# Fitting a nanobody to a RelE/StbE family toxin

This site asks a binder to satisfy opposite charges and nonpolar side chains within one small area. Its helices mix acids and arginines with leucine, phenylalanine and valine, while the neighbouring strands offer more arginines, a tryptophan and backbone available for hydrogen bonding. The target is an mRNA interferase toxin of the RelE/StbE family, from a type II toxin-antitoxin system in Hyphomicrobiales.

Target sequence: MRLVWARYALDDRDTIFSYIERENPRAAVHVDEEIVSAVRRLLDFPESGRPGRIAGTRELVIPRTPYIAAYMVMEDRIRILRVLHGAQKWPSELDDG

Starting nanobody: QVQLVESGGGLVQAGDSLRLACAASGITLSTGYVGWFRQAPGKEREYIARIIVRRDKTYYADSVKGRYTISRDNAKNTAYLQMNSLKPEDTANYYCAAEQIEVSGDEVELNYYWGQGTQVTVSS

Predicted starting complex, target first:
């Protein structure tokens, strides 16, 4: 089982980091580490997130942050589709391209 | 097999400088991030410095800002931590960590590695 990221999900991770960094670079590093740690646990517990807002997806709440990872469980991989703020309007599609 | 090997630690006096090195094998340090953490006896591990390659930026903890410089040499696949104006409170085991990015089509795989550590002891 592999953990892979859509390019949009890496872009989301970078956007989150830049947003926090302006006010608190240490917090930006900490939040980024929480995101990575949380999604890596999906390798052990692929269905630990809730069913997602978009059919065929699941959502993992990132502990101690306001962020949620949208993901899919596939036959040979877990694919992180997006990392988004839980209070923000979500895109109608979680397509990676 | 992936390895990160720290070196350059030792016993120095307050005010001295040291340069730590993190030599990587099995991965390439030029694709993700590389960083340094430290752990003093009886304390939690502390983030101290990081290069995020895809941002072309460096970040430092407040406790070391202005005294430490992180850098890398891609030809040697090695990251460095230059530590100046050392203080007794900088005494710790120093670890490097690295994230490797592997691209496969529209997908990216991220792997995270740690070194074994190198001891730095600063006497007063």
């Amino acid at each position: 089982m592999r953990l892979v990221w859509a390019r949009y999900a890496l872009d989301d991770r970078d956007t989150i980091f830049s947003y926090i960094e302006r006010e608190n670079p240490r917090a930006a590093v900490h939040v980024d580490e929480e995101i990575v740690s949380a999604v890596r646990r999906l390798l052990d517990f692929p269905e630990s997130g809730r069913p997602g807002r978009i059919a065929g997806t699941r959502e993992l709440v990132i502990p101690r942050t306001p962020y949620i990872a949208a993901y899919m469980v596939m036959e040979d991989r877990i694919r992180i589709l997006r990392v988004l703020h839980g209070a923000q309007k979500w895109p109608s599609e979680l397509d990676d391209g | 097999q992936v390895q990160l090997v720290e070196s350059g630690g030792g016993l120095v006096q307050a005010g001295d400088s040291l340069r730590l090195a993190c030599a990587a094998s099995g991965i390439t340090l030029s694709t993700g991030y590389v960083g340094w953490f430290r752990q003093a006896p009886g304390k939690e591990r502390e983030y101290i410095a990081r290069i995020i390659v895809r941002r072309d930026k460096t970040y430092y903890a407040d406790s070391v800002k202005g005294r430490y410089t992180i850098s890398r040499d891609n030809a040697k696949n090695t990251a460095y931590l230059q530590m100046n104006s050392l203080k007794p409170e900088d005494t710790a085991n120093y670890y490097c960590a690295a994230e490797q990015i592997e691209v496969s089509g529209d997908e990216v795989e991220l792997n995270y590695y740690w070194g074994q550590g190198t001891q730095v002891t600063v006497s007063s």

All structures and binding effects described here are computed, and none has been measured. Residues are numbered sequentially along each chain, without an antibody numbering scheme, and every edit is in the binder.

At the start, the binder's CDR2 lies against target F17 and the helical acids D14, E21, D32 and E33. Its CDR3 pairs backbone with target W5 and forms salt bridges with target R2, R13, R77 and R79.

## 1. G105Y and E107Y

Predicted binding is reduced, and the starting design stays. In CDR3, the G105 backbone hydrogen-bonds to target R7, while E107 rests against target V4 and bridges to R77 and R79. The mutant cannot be placed reliably, so its contacts are unknown. Lost charge pairing and added bulk are both plausible causes.

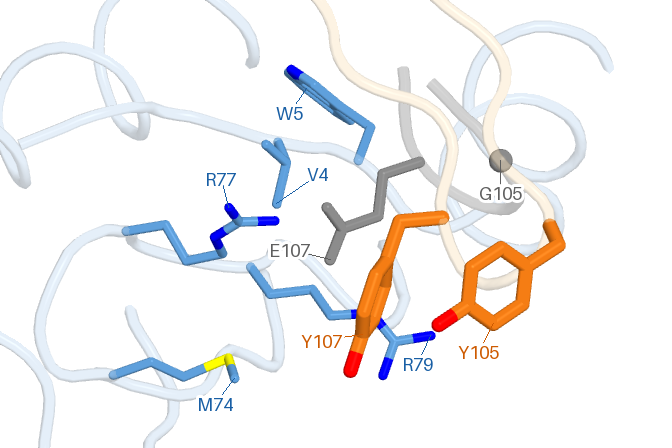
Close-up of G105Y and E107Y near target V4, W5, R77 and R79, with old side chains in gray, new ones in orange and target residues in blue. Only one of the repeated predictions is pictured each time, with dashes for its possible hydrogen bonds; the text counts only contacts that most of the models share.

## 2. I52L and E99Q

Computed binding goes down, so neither edit is kept. I52 in CDR2 sits against target F17, and E99 in CDR3 forms a salt bridge with target R13. Leucine branches differently, and glutamine has no charge to offer the arginine. With the mutant's position uncertain, neither explanation can be checked.

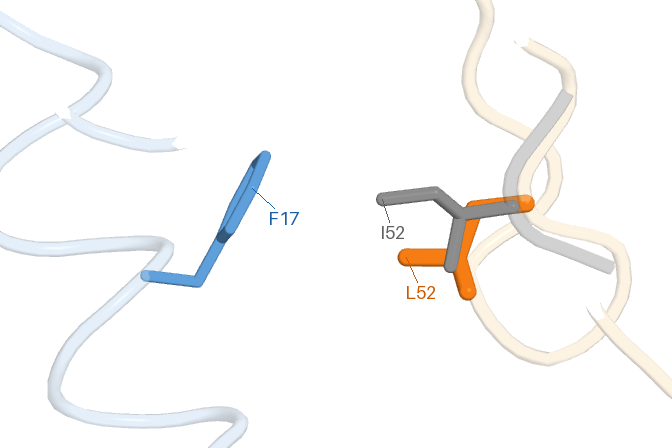
Close-up of I52L and target F17, with the mutant laid onto the earlier design's pose.

## 3. R54F and Y59S

The modelled interaction gets weaker, and the starting design remains the best so far. In CDR2, R54 pairs with target D14 but lies near the like charge of R13. Y59 covers target F17 and E21 and hydrogen-bonds to the latter. No dependable binding geometry emerges, perhaps because phenylalanine cannot pair with an acid and serine is too short to replace a ring.

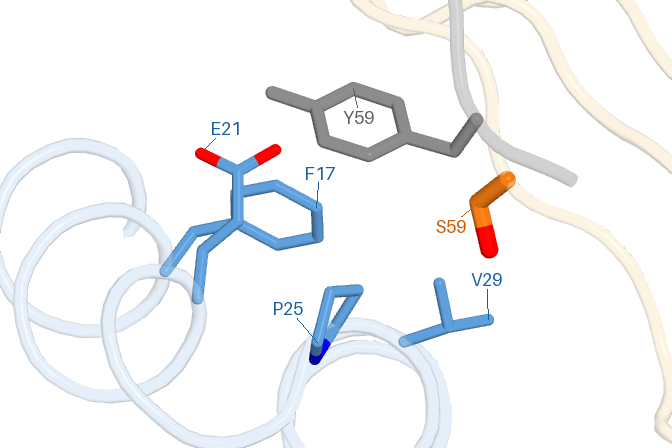
Close-up of Y59S beside target F17, E21, P25 and V29.

## 4. R50I and Y112E

Predicted binding is improved, making this the best design so far. Position 50 in CDR2 trades salt bridges with target D32 and E33 for nonpolar contact with F17, and binder R54 gains contact with target L10. However, binder K57 and Y59 lose their polar links to target E21, and R55 loses its hydrogen bond to the target D14 backbone. Position 112 in CDR3 has no lasting target contact in either form. The contacts do not clearly explain the gain.

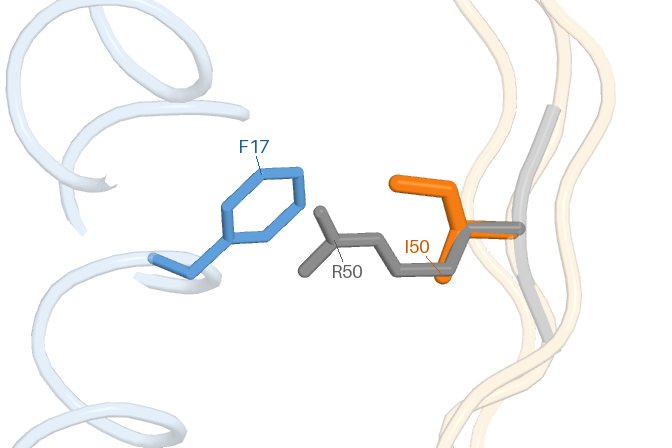
Close-up of R50I and target F17, with the old binder laid onto the new pose.

## 5. I50R and L110I

Computed binding goes up again, and both edits are carried forward. R50 recovers its bridges to target D32 and E33, and binder Y59 its hydrogen bond to target E21, although binder R54 is again near target R13. In CDR3, I110 keeps leucine's contact with target W5 and its backbone hydrogen bond to R40, but no longer reaches L10. The design now differs from the start only by L110I and Y112E, so the net gain belongs to one or both of these.

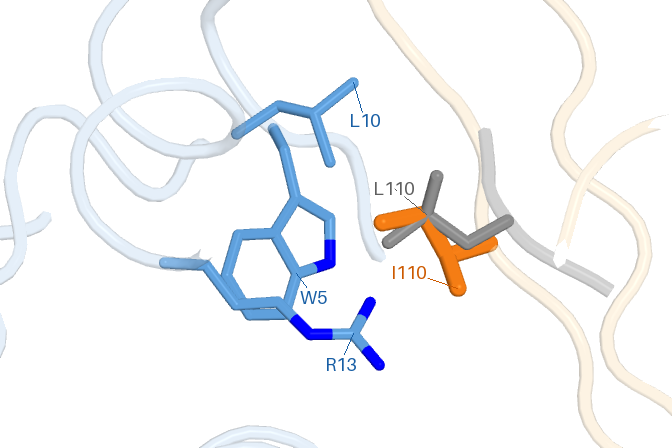
Close-up of L110I with target W5, L10 and R13.

## 6. Y59F and V103A

This mutant has reduced predicted binding and is dropped. F59 still lies against target F17 and E21 and also meets S18, but it lacks the hydroxyl that hydrogen-bonds to E21. In CDR3, both valine and alanine at 103 only graze target R7. Binder D106 also loses its bridge to target R79. The missing polar links may account for the decline.

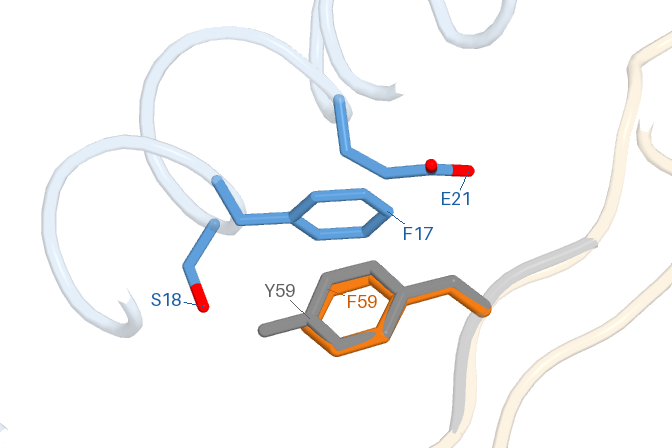
Close-up of Y59F with target F17, S18 and E21, the old binder laid onto the new pose.

## 7. R50M and E107D

Predicted binding is essentially unchanged, and the best design so far stays. M50 gives up the bridges to target D32 and E33 and only brushes V29. D107, though shorter than glutamate, still meets target V4 and pairs with R77 and R79. Binder G105 gains a backbone hydrogen bond to target R7, while binder D106 loses its bridge to target R79. The salt bridges at 50 therefore seem dispensable, unless other changes offset their loss.

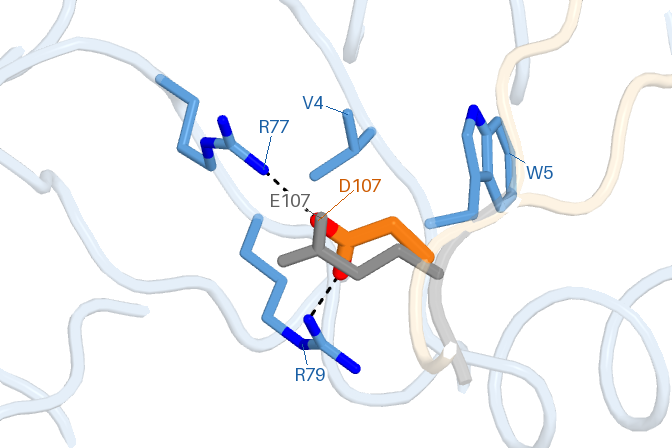
Close-up of E107D among target V4, W5, R77 and R79.

## 8. I101V and I110Q

The modelled interaction weakens, and both edits are discarded. I101 in CDR3 rests on target L10, a contact the shorter valine does not hold. Q110 only skims target L3, W5 and R40, where isoleucine sits firmly on W5 and makes a backbone hydrogen bond to R40. Binder R50 gains some contact with target E33, apparently too little to offset the lost nonpolar fit.

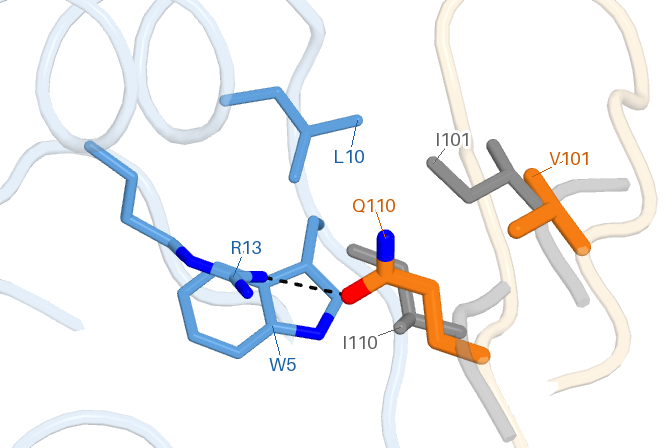
Close-up of I110Q and I101V near target W5, L10 and R13.

## 9. I101V and E107Y

Computed binding falls, so the mutant is set aside. V101 makes only marginal contact with target L10. Y107 lies against target V4 and R79 but cannot form glutamate's salt bridges. Further off, binder F37, Y47 and R50 gain contacts with target V29, P25 and F17, respectively, while binder R50, R55 and Y59 lose polar links to target E33, S18 and E21. The added surface contact seems a poor exchange for those pairings.

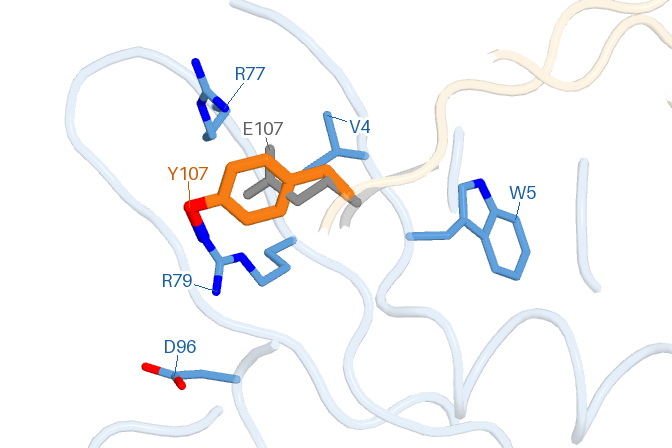
Close-up of E107Y with target V4, W5, R77 and R79.

## 10. I101L and D106Q

Predicted binding is reduced, leaving the best design so far in place. Leucine at 101 is as large as isoleucine yet does not hold target L10, which suggests that shape matters. D106 in CDR3 pairs backbone with target R7 and bridges to R79, whereas Q106 does neither and lies against target G97. Binder V108 also loses side-chain contact with target W5, so the loop may be seated less well.

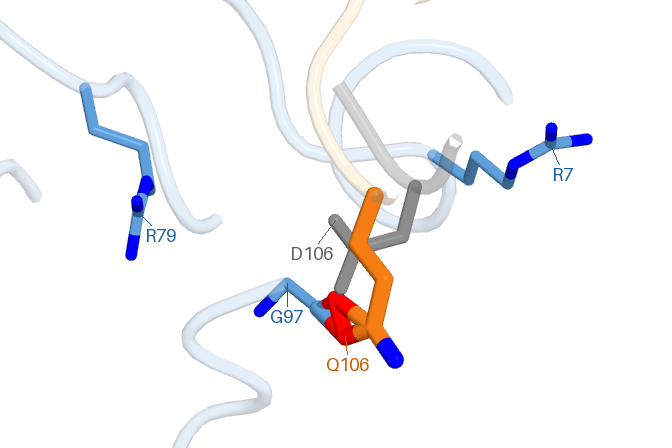
Close-up of D106Q with target R7, R79 and G97.

## 11. R50P and D106L

Computed binding drops sharply, and neither edit survives. The edits remove the charges that pair with target D32, E33 and R79, and the mutant has no trustworthy placement. Since isoleucine and methionine at 50 appear in mutants with no predicted loss, charge alone is an unlikely explanation there. Proline may distort the strand leading into CDR2, though leucine at 106 could also contribute.

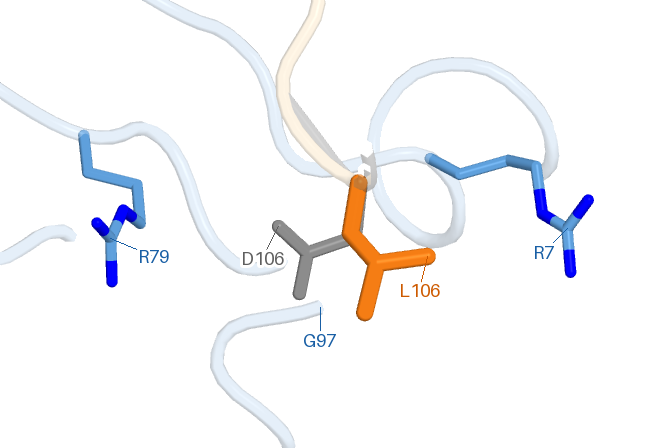
Close-up of D106L near target R7, R79 and G97.

## 12. R54K and D106V

The modelled interaction gets stronger, and this becomes the best design so far. K54 keeps the bridge to target D14 without arginine's close approach to R13, plausibly easing repulsion. V106 gives up the bridge to target R79 but preserves backbone pairing with R7, and binder R50 gains contact with target V29. Valine favors an extended backbone, which may suit 106 better than glutamine or leucine does. The share of each edit is unknown.

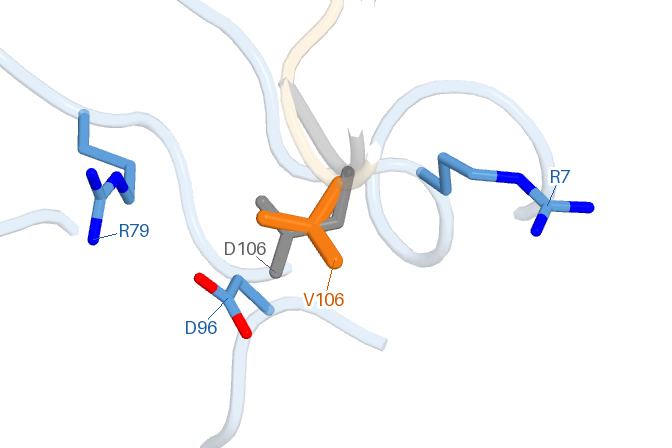
Close-up of D106V with target R7, R79 and D96.

## 13. K54H and R55N

Predicted binding is greatly reduced, and the edits are dropped. K54 pairs with target D14, while its CDR2 neighbour R55 lies on target F17, bridges to E21 and hydrogen-bonds to S18 and the D14 backbone. Neither shorter, largely neutral replacement keeps a stable contact. Binder Y59 loses its hydrogen bond to target E21, and binder R50 comes near the like charge of target R13. A new bridge from binder E112 to target R40 evidently cannot compensate.

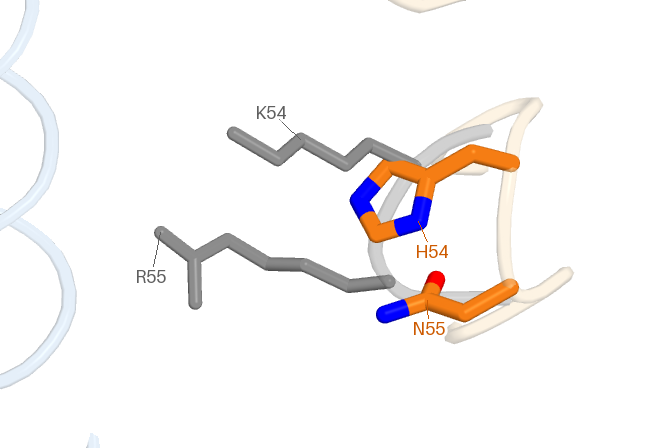
Close-up of R55N and K54H, with the old binder laid onto the new pose and no target residues drawn.

## 14. E99W and V108F

Computed binding goes down steeply, so the best design so far is retained. E99 pairs with target R13, and V108 in CDR3 pairs backbone with target W5 while nestling among W5, R7 and L10. The mutant docks differently, with W99 on target P25 and V29, and F108 on target H30, E33, E34 and S37. One or both rings probably do not fit the original arrangement.

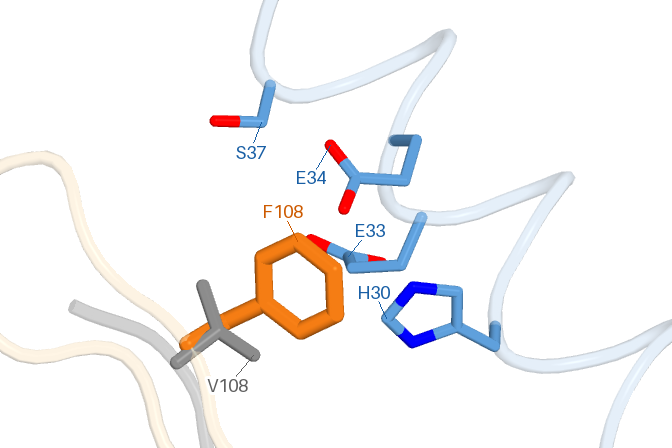
Close-up of V108F with target H30, E33, E34 and S37, the old binder laid onto the new pose.

## 15. I52L and G105S

The modelled interaction is much weaker, and neither edit is kept. L52 still meets target F17, S105 loses glycine's faint contact with target R7, and binder R50 leaves target V29. These small changes do not explain so large a drop. The loop may need glycine's flexibility at 105, or position 52 may need isoleucine's shape.

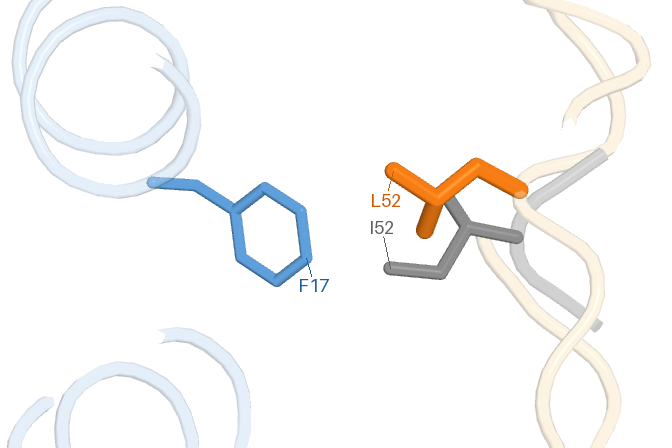
Close-up of I52L against target F17.

## 16. E102I and V103I

Predicted binding improves, and the mutant becomes the best design so far. In CDR3, I103 settles against target R7, which valine only grazes, probably using the arginine's hydrocarbon stem as a nonpolar surface. Position 102 has no persistent target contact before or after. The new contact points to V103I, but an indirect effect of E102I cannot be excluded.

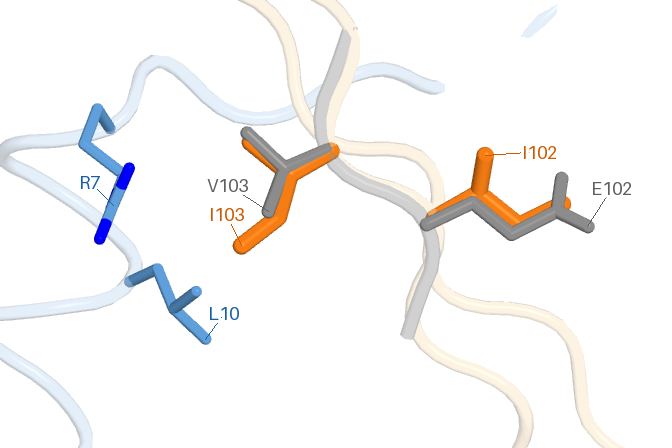
Close-up of V103I and E102I near target R7 and L10.

## 17. K54E and I101V

Computed binding falls a long way, and both edits are discarded. E54 loses the bridge to target D14 and would place an acid near an acid, while V101 again scarcely reaches target L10. Binder R55 picks up a bridge to target D14, without rescuing the result. The other I101V mutants decline less, which suggests that the charge reversal adds to the cost.

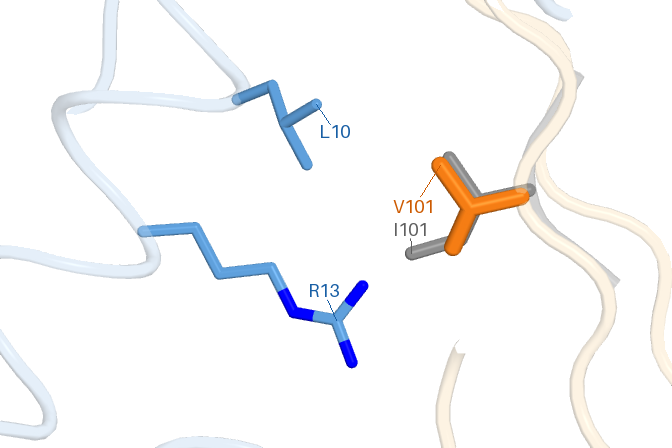
Close-up of I101V with target L10 and R13.

## The resulting design

The overall best is mutant 16, which carries R54K, E102I, V103I, D106V, L110I and Y112E. Its predicted binding is much stronger than that of the starting design, and its interface is modelled with confidence.

Final sequence: QVQLVESGGGLVQAGDSLRLACAASGITLSTGYVGWFRQAPGKEREYIARIIVKRDKTYYADSVKGRYTISRDNAKNTAYLQMNSLKPEDTANYYCAAEQIIISGVEVEINEYWGQGTQVTVSS

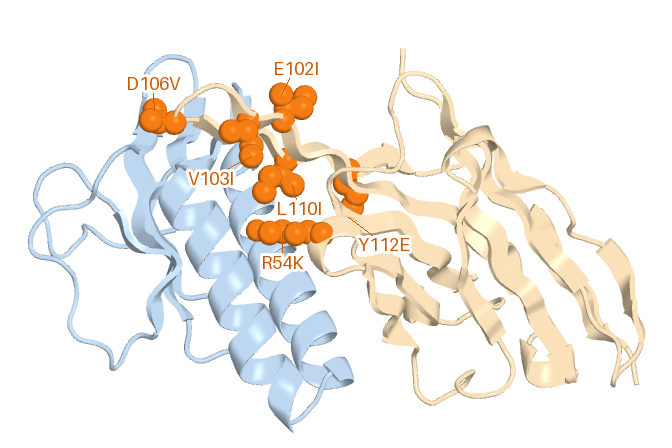
The whole final complex, with the target in pale blue, the binder in pale orange and side chains that differ from the start as orange spheres.

## What this target wants from a binder

These preferences are inferences, since every mutant pairs its edits. On the acidic helical face, the predictions favor long, positive binder side chains: lysine at 54 for target D14 and arginine at 55 for S18 and E21. Around target F17 they favor isoleucine at 52 and tyrosine at 59, whose hydroxyl reaches E21. Position 50 is more permissive, although arginine there pairs with target D32 and E33.

In CDR3, the predictions favor acids at binder 99 and 107, facing target R13 and the R77 and R79 pair, and aspartate appears acceptable at 107. They also favor beta-branched nonpolar residues: valines at 106 and 108, which pair backbone with target R7 and W5, and isoleucines at 101, 103 and 110, against target L10, R7 and W5. Binder Y47, K57, D62 and E109 contact target V29, E21, R26 and R2, respectively, but remain untested.

The predictions argue against aromatic rings at binder 99, 107 and 108, proline at 50, loss of positive charge at 54 and 55, and replacement of G105. Even conservative substitutes for I52 and I101 appear only in mutants with weaker computed binding.